Designing a nanobody against a bacterial sigma factor

The target is a bacterial RNA polymerase sigma factor of the sigma-70 family, proteins that direct the polymerase to promoters. The site is mostly helical, with hydrophobic side chains bordered by charged and polar ones. Everything here, structures and binding outcomes alike, is a computational prediction and not an assay result.

Target sequence: MIDEKILVWKFNRGSKDALRQLYEKYKDDLLGLAITLLRDRSLAEDVVHDVFVSFAGMTGSFRLNGTLKGYLSTCVANAARDRNRLRSRRDVGLDAAEGMQSDSGDPIEHAIDGEQSGRLTQLLGHIAYEQREVIVLHLHQEMRFKEIAEALGISINTAQSRYRYGLDKLRSIMNSMVTK

Starting nanobody: EVQLVESGGGLVQAGDSLRLSCTASGRGIGKRLMAWFRQAPGKEREFVSVILGVLGVTDYADSVRGRFSISADSAKNTVYLQMNSLKPEDTAVYYCAVGRGLANYNNIRPSQFKHWGQGTQVTVSS

Computed backbone of the complex, before any changes:
Amino acid sequence: MIDEKILVWKFNRGSKDALRQLYEKYKDDLLGLAITLLRDRSLAEDVVHDVFVSFAGMTGSFRLNGTLKGYLSTCVANAARDRNRLRSRRDVGLDAAEGMQSDSGDPIEHAIDGEQSGRLTQLLGHIAYEQREVIVLHLHQEMRFKEIAEALGISINTAQSRYRYGLDKLRSIMNSMVTK
Amino acid sequence: EVQLVESGGGLVQAGDSLRLSCTASGRGIGKRLMAWFRQAPGKEREFVSVILGVLGVTDYADSVRGRFSISADSAKNTVYLQMNSLKPEDTAVYYCAVGRGLANYNNIRPSQFKHWGQGTQVTVSS
């Protein structure tokens, strides 16, 4: 926290080195977030790049309210949601309603590479995008439900329901795999 | 801020059992990735076991699979490592670590964990 506040202060005063340090500090974490949401490394890289380009353009005008990780995570989540909406023309209803039908043959989804295709990441592909979004923001980015609700423009009750329902689906899938 | 305190280490003979505990202060452990690592003299810190309590996911290094069991008690904010059929090769300092809840389980590395305990010595004599 203290280091982050110092780097943000230097960034706002025009330090290119502070910007580079902030980028290096968060790039891998934000890329992991975007990959998990989009399940497409190329799109995830574009999202993270665009977020940092926009952030760099705010030198001198950026006001940190809360944590920089929380701010950047919100930016990535919103950009990823926009990219997912544009991509999901064929199966908008399926992605929102089923979530577990990632193996339904969505032709625009790309395979996650070996390093990014861990068991839990694969399981997240079986739940609806909206549930995956809340789960990842809450568990990976460590955001509180109030913060998630504000970031996504939904009620706290909706965020909590998406989290709980998504977790229940994940547990069910995992339990069937263990008993096998 | 999270602080981790390990306990339960000691000197035992080959074939014995030992139970390690790791109690976290601060944030709850159920939504976080909790792991045990170990480091023998002159060797790198190596993965032993991991648990994500909210999903009930556990995993183990091949060298301990079937002998060690990880569990968590969210009410006590404590993670346990039950070590059965101990071998001299298990001699090490055992460390508890906490990381983010959606780390890649296929390749658990120390770099995924931000907070570490001080370690507890386990010595297995032949």
């Amino acid at each position: 926290m203290i280091d982050e506040k110092i780097l943000v202060w230097k960034f706002n005063r025009g330090s290119k080195d502070a910007l580079r340090q902030l980028y290096e500090k968060y790039k891998d974490d934000l890329l992991g977030l975007a990959i998990t949401l989009l399940r497409d490394r190329s799109l995830a890289e574009d999202v993270v790049h665009d977020v940092f380009v926009s952030f760099a353009g705010m030198t001198g005008s950026f006001r940190l309210n809360g944590t920089l990780k929380g701010y950047l995570s919100t930016c990535v989540a919103n950009a990823a949601r926009d990219r997912n909406r544009l991509r999901s023309r064929r199966d908008v209803g399926l992605d929102a309603a089923e979530g577990m039908q990632s193996d339904s043959g969505d032709p625009i989804e790309h395979a996650i590479d070996g390093e990014q295709s861990g068991r839990l990441t694969q399981l997240l592909g079986h739940i609806a995008y909206e549930q995956r979004e809340v789960i990842v923001l809450h568990l990976h980015q460590e955001m509180r439900f109030k913060e998630i609700a504000e970031a996504l423009g939904i009620s706290i009750n909706t965020a909590q329901s998406r989290y709980r329902y998504g977790l229940d689906k994940l547990r069910s899938i995992m339990n069937s795999m263990v008993t096998k | 801020e999270v602080q981790l305190v390990e306990s339960g280490g000691g000197l035992v003979q080959a074939g014995d059992s030992l139970r390690l505990s790791c109690t976290a202060s601060g944030r709850g452990i159920g939504k976080r990735l909790m792991a045990w690592f170990r480091q023998a003299p002159g060797k790198e810190r190596e993965f032993v076991s991991v648990i994500l309590g909210v999903l009930g996911v556990t995993d183990y290094a091949d060298s301990v699979r079937g002998r060690f069991s990880i569990s968590a008690d969210s009410a006590k904010n404590t993670v346990y490592l039950q070590m059965n059929s101990l071998k001299p090769e298990d001699t090490a300092v055992y460390y508890c670590a906490v990381g983010r809840g959606l780390a890649n389980y296929n390749n658990i590395r120390p770099s995924q964990f931000k907070h570490w305990g001080q370690g507890t010595q386990v010595t297995v004599s032949s």

Residues are numbered sequentially along each chain, not by an antibody scheme. The binder approaches with all three variable loops: CDR1 lies near the target's His138, CDR2 near Arg171 and Met174, and CDR3 near Leu120 and Leu139. Each variant is built on the best design so far, the baseline, and compared with it. Changes always refer to the binder.

We begin with G53I/V54A in CDR2. Gly53 has no steady contact, while the backbone of Val54 hydrogen-bonds to the target's Arg171. Carrying these changes, the modelled complex appears less stable than the baseline. No reliable binding arrangement emerges, so the contacts cannot explain the loss. Alanine could in principle make the same backbone bond, but the pair may alter the loop's shape.

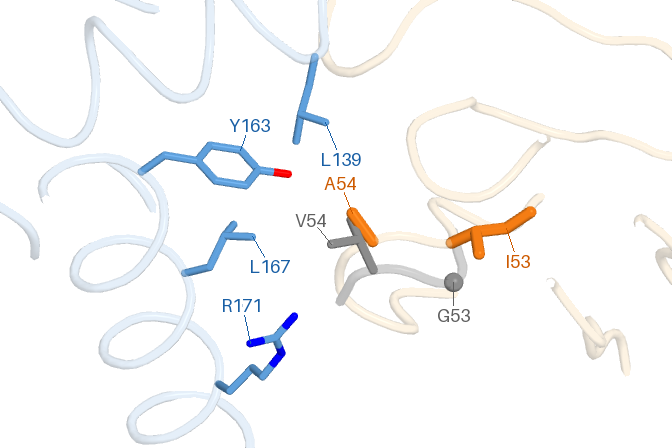
G53I/V54A near target Leu139, Tyr163, Leu167 and Arg171, with old side chains gray, new ones orange and target residues blue. Here and below, any dashes link polar atoms that lie close in one sampled model; only those that persist from model to model count as bonds in the text.

In V57A/K114D, Val57 of CDR2 rests against the target's Met174, and Lys114 of CDR3 has no lasting contact. These changes are predicted to leave binding about on par with the baseline, which stays. Ala57 only grazes Met174, and Asp114 finds no partner. The extra bulk of valine therefore seems to matter little.

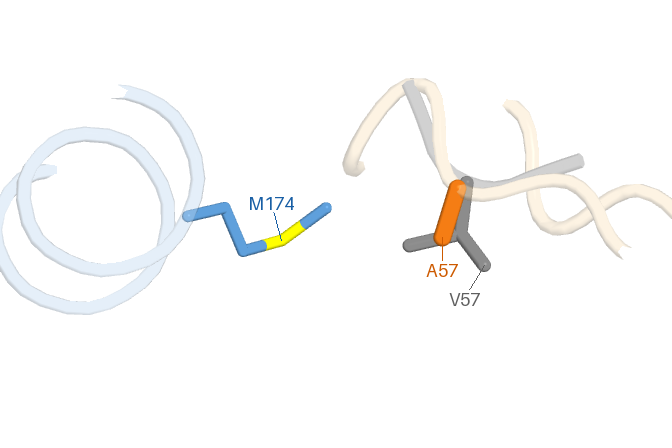
V57A beside target Met174.

G101T/N104T alters CDR3, where Gly101 makes a backbone-to-backbone hydrogen bond with the target's Leu139 and Asn104 bonds to the backbone of its Glu115. The predicted effect is a looser hold. The variant cannot be placed with confidence. Glycine permits close approaches and backbone angles that a branched threonine may not, though either change could be responsible.

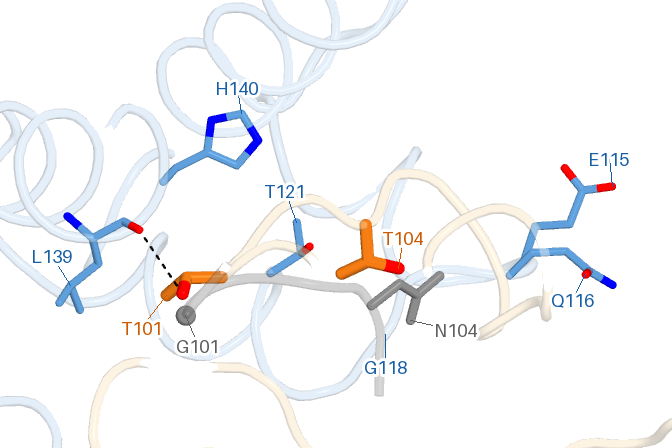
G101T/N104T near target Glu115, Thr121, Leu139 and His140.

Next is K31I/L102W. Lys31 in CDR1 hydrogen-bonds to the target's His138 and lies along it and Leu139. Leu102 in CDR3 nestles among the target's Leu120, Ile135, Val136, Leu139 and His140. The computed complex looks less stable than the baseline, and its geometry is uncertain. Isoleucine cannot make lysine's side-chain hydrogen bond, and tryptophan may be too large for the space leucine fills.

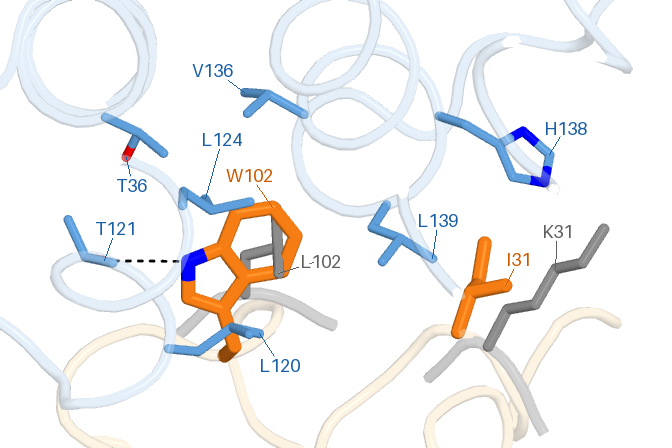
K31I/L102W near target Leu120, Val136, His138 and Leu139.

L55Y/L102I changes that same Leu102 together with CDR2's Leu55, which touches the target's Leu120, Leu167, Leu170 and Met174. This is predicted to make a far inferior binder, with no dependable pose. Tyrosine brings a large ring and a hydroxyl to a greasy patch, while isoleucine branches closer to the backbone than leucine. Shape may matter here as well as hydrophobicity.

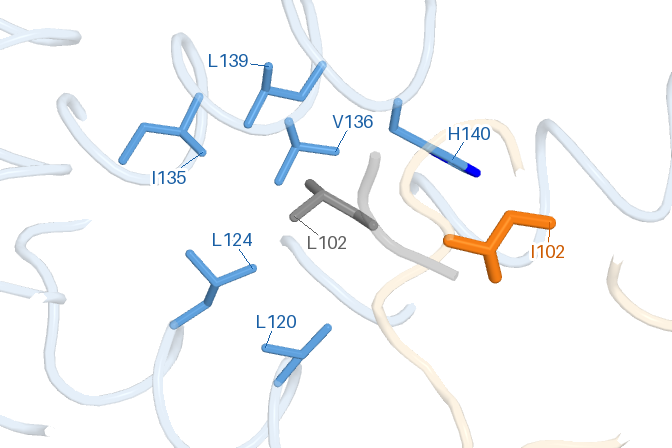
L102I among target Leu120, Ile135, Val136, Leu139 and His140.

L55Y/Y105W/N106L pairs the same tyrosine with changes in CDR3, where Tyr105 leans on the target's Leu120 and Asn106 on its Gly118. The expected hold is looser than the baseline's, and the new contacts cannot be read reliably. Tyr55 is a suspect because both variants carrying it lose, but it is never tested alone.

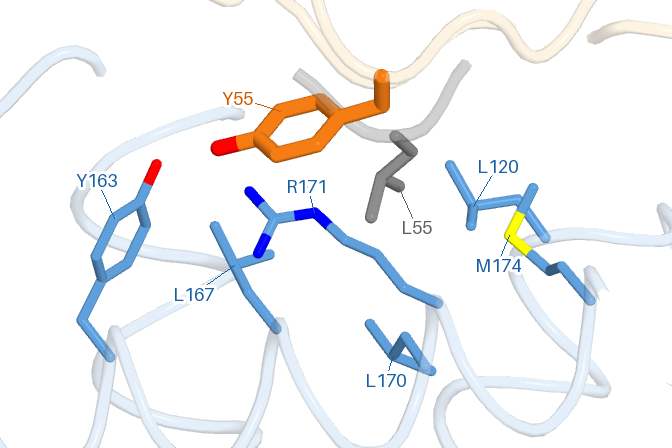
L55Y, laid onto the earlier design's pose, near target Leu120, Leu167, Leu170 and Met174.

In G53I/V57A/A103L, neither Gly53 nor CDR3's Ala103 steadily touches the target, and Val57 meets its Met174. With these changes the modelled complex appears more stable, and all three are carried into a new baseline. The binder shifts: Ala57 sits against Met174, and Leu55 leaves the target's Leu120. Ile53 and Leu103 make no steady contact, so any contribution is probably indirect, perhaps through loop shape.

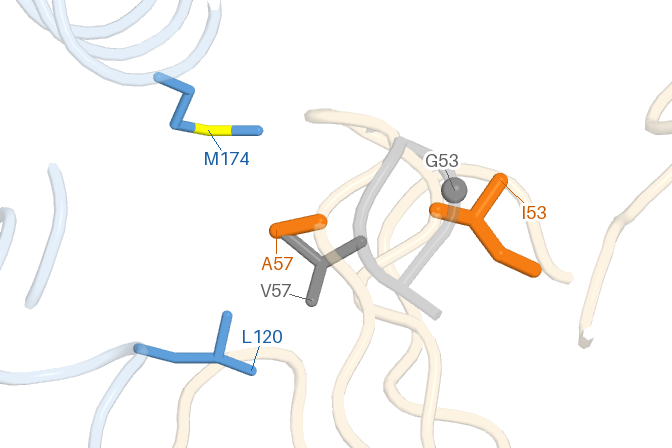
G53I/V57A near target Leu120 and Met174.

L33R/Y105R introduces two positive charges. The binder's Leu33, in CDR1, has no steady contact, and Tyr105 now lies against the target's Gly32. Binding is predicted to be inferior to the baseline. Arg33 merely brushes the target's Leu120, and Arg105 its Asp28, Gln116 and Gly118. Neither forms a salt bridge, so the variant seems to give up aromatic packing for little return.

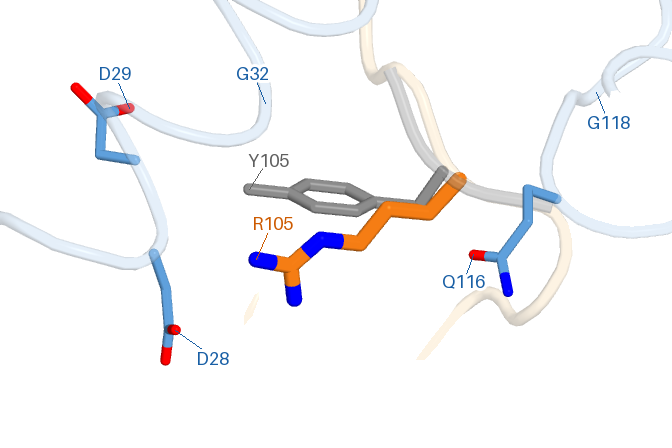
Y105R near target Asp28, Gly32, Gln116 and Gly118.

L52W/G101Q/N104S spans two loops. Leu52 of CDR2 grazes the target's Leu120, Gly101 bonds to its Leu139 backbone, and Asn104 lightly touches its Thr36 and Thr121. The predicted hold is much looser, with no trustworthy placement. A side chain at 101 may again obstruct the backbone approach, although the bulky Trp52 or the shorter Ser104 could also contribute.

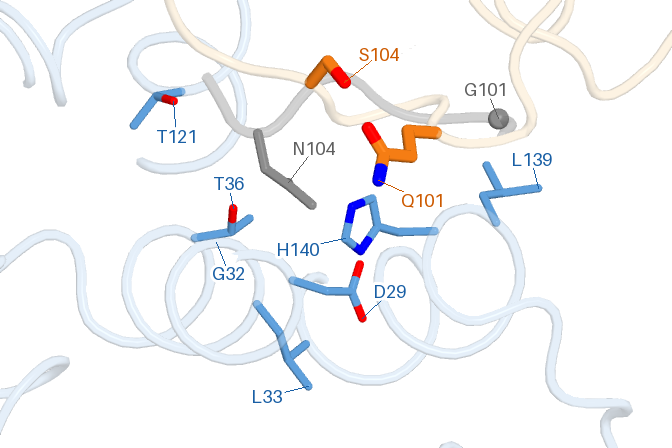
G101Q/N104S near target Thr36, Thr121, Leu139 and His140.

With L55D/G101M/L103Y, Leu55 starts out against the target's Leu167, Leu170 and Met174, Gly101 has its backbone bond, and Leu103 has no steady partner. The computed complex appears far less stable than the baseline and has no well-defined arrangement. Burying a charged aspartate among hydrophobic residues is usually costly, and replacing the glycine may add to the penalty.

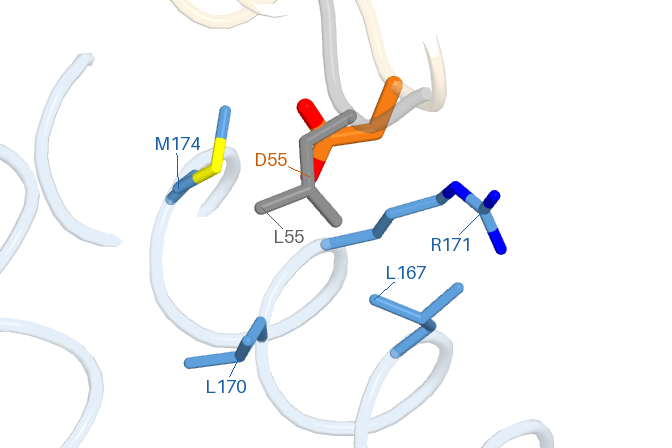
L55D, laid onto the earlier design's pose, near target Leu167, Leu170, Arg171 and Met174.

L55N/N104L/Y105S replaces Leu55 on that same patch, the lightly engaged Asn104, and Tyr105 beside the target's Gly32. The binder is expected to be far inferior to the baseline, and its position is unresolved. Asparagine is near leucine in size but polar, and serine lacks tyrosine's ring, so lost hydrophobic packing is a plausible cause.

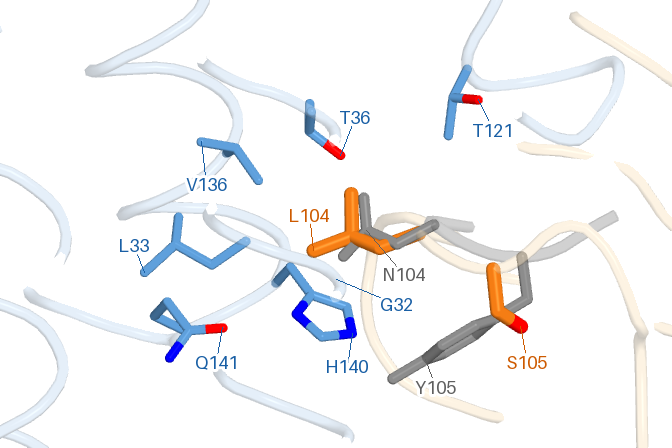
N104L/Y105S near target Gly32, Thr36, Thr121 and His140.

L55V/R100L/L103I changes Leu55 again, the uncontacted Leu103, and Arg100 in CDR3. That arginine forms a salt bridge with the target's Asp29 and lies against its His140 and Glu142, though near the like-charged Lys69. The modelled hold loosens. Leu100 keeps the packing but loses the bridge, Val55 touches the target's Leu170 and Arg171 but not Leu167 or Met174, and Ile103 remains free. New contacts, from the binder's Val54, Ala57 and Asp59 to the target's Leu167, Leu120 and Arg119 backbone respectively, apparently do not compensate.

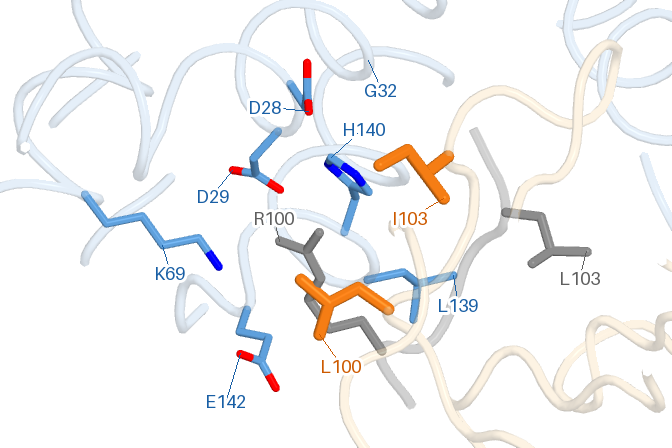
R100L/L103I near target Asp29, Lys69, His140 and Glu142.

In K31N/V54H, Lys31 bonds to the target's His138 and touches its Leu139, while the Val54 backbone bonds to its Arg171. The predicted complex is far less stable than the baseline, with no credible pose. Asparagine may be too short to do lysine's job, and a histidine ring may crowd position 54.

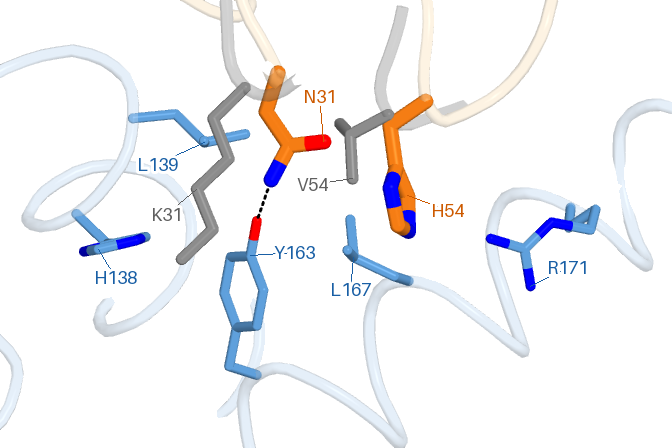
K31N/V54H near target His138, Leu139, Leu167 and Arg171.

N106D/I108P lies in CDR3, where Asn106 now rests on the target's Ser117 and Ile108 has no steady contact. These changes are predicted to make a superior binder, and both enter the baseline. In a shifted pose, Asp106 touches the target's Leu120 and hydrogen-bonds to the backbones of Leu120 and Thr121 and to the Thr121 side chain. A carboxylate suits such donors, and Pro108, still without a contact, may stiffen the loop, but their effects cannot be separated. The binder's Leu102 gains a backbone bond to the target's His140, Leu103 meets Thr36, and Tyr105 returns to Leu120. Meanwhile Gly101 loses its backbone bond and Arg100 leaves both Asp29 and Lys69, so neither interaction looks indispensable.

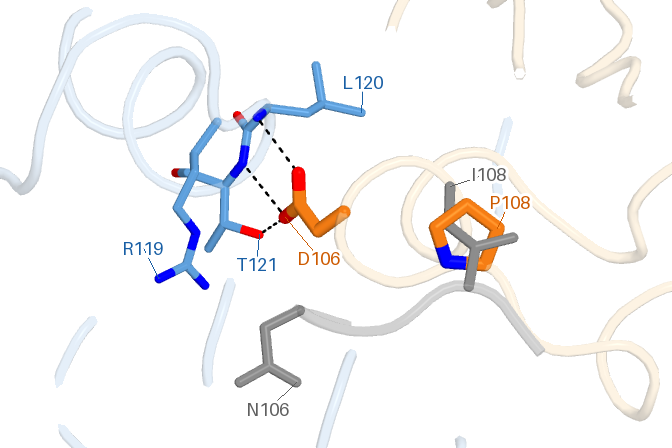
N106D/I108P near target Arg119, Leu120 and Thr121, with the old binder laid onto the new pose.

L55F/L102R/D106W replaces Leu55 on its hydrophobic patch, Leu102 against the target's Leu120, Leu139 and His140, and the hydrogen-bonding Asp106. The predicted hold is much looser than the baseline's, and no convincing arrangement is found. Arginine puts a charge in greasy surroundings, tryptophan cannot reproduce the carboxylate's bonds, and phenylalanine may fit poorly. Any of these could be the cause.

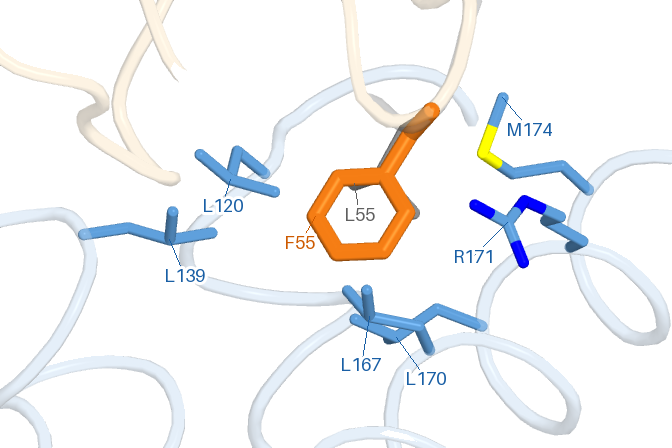
L55F, laid onto the earlier design's pose, near target Leu167, Leu170, Arg171 and Met174.

In L33S/V54A, the binder's Leu33 has no steady contact and Val54 has its backbone bond to the target's Arg171. The modelled complex appears more stable than the baseline, and both changes are kept. Ser33 stays out of contact, while Ala54 retains the bond and settles against the target's Leu139, perhaps because a smaller side chain allows a closer fit. The binder's Asp59 gains a salt bridge to the target's Arg119, and Arg100 regains Asp29, again near Lys69. Leu52 leaves the target's Leu120, Leu55 leaves Leu167, and Leu102 loses its bond to His140. Notice that Ile53 and Ala54 lost together in the first variant: their effect seems to depend on the surrounding sequence.

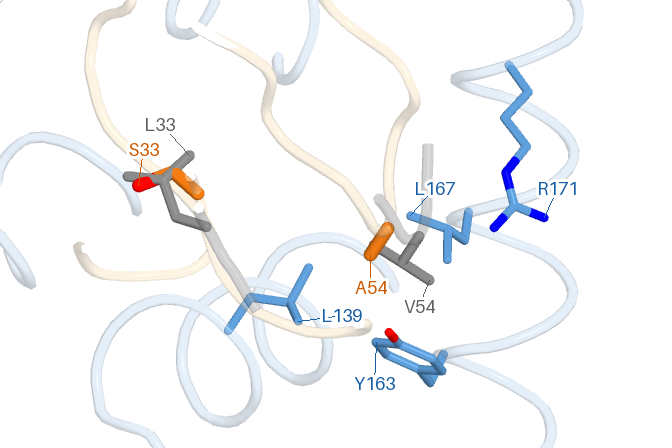
L33S/V54A near target Leu139, Tyr163, Leu167 and Arg171.

This is the best design overall, carrying L33S/G53I/V54A/V57A/A103L/N106D/I108P. It is predicted to bind far better than the start, with a confidently modelled interface.

Final nanobody: EVQLVESGGGLVQAGDSLRLSCTASGRGIGKRSMAWFRQAPGKEREFVSVILIALGATDYADSVRGRFSISADSAKNTVYLQMNSLKPEDTAVYYCAVGRGLLNYDNPRPSQFKHWGQGTQVTVSS

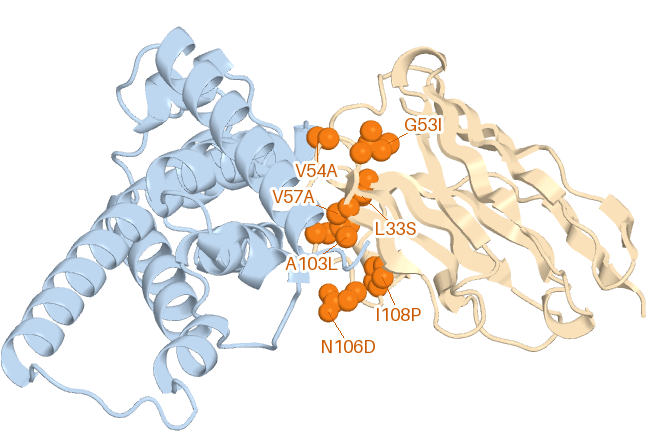
The final complex, with the target pale blue, the binder pale orange and side chains that differ from the start as orange spheres.

The predictions favor a binder that covers two hydrophobic patches with leucines: Leu102 against the target's Leu120, Ile135, Val136 and Leu139, and Leu55 against its Leu170 and Met174. Alanine suffices at 54, by the target's Leu139 and Arg171, and at 57, by its Met174. Gly101 allows a backbone bond to the target's Leu139, and Tyr105 lays a ring against its Arg119 and Leu120.

Around this core they favor matched polar partners: Lys31 for the target's His138, Asp59 for its Arg119, and Arg100 for its Asp29, His140 backbone and Gln141. Asp106 and Pro108 help as a pair, although the aspartate's bonds are not among the final contacts.

The models argue against polar, charged, aromatic or differently branched replacements for Leu55 and Leu102, any side chain at 101, and giving up Lys31 or Tyr105. Since every variant combines several changes, these are patterns and not isolated effects.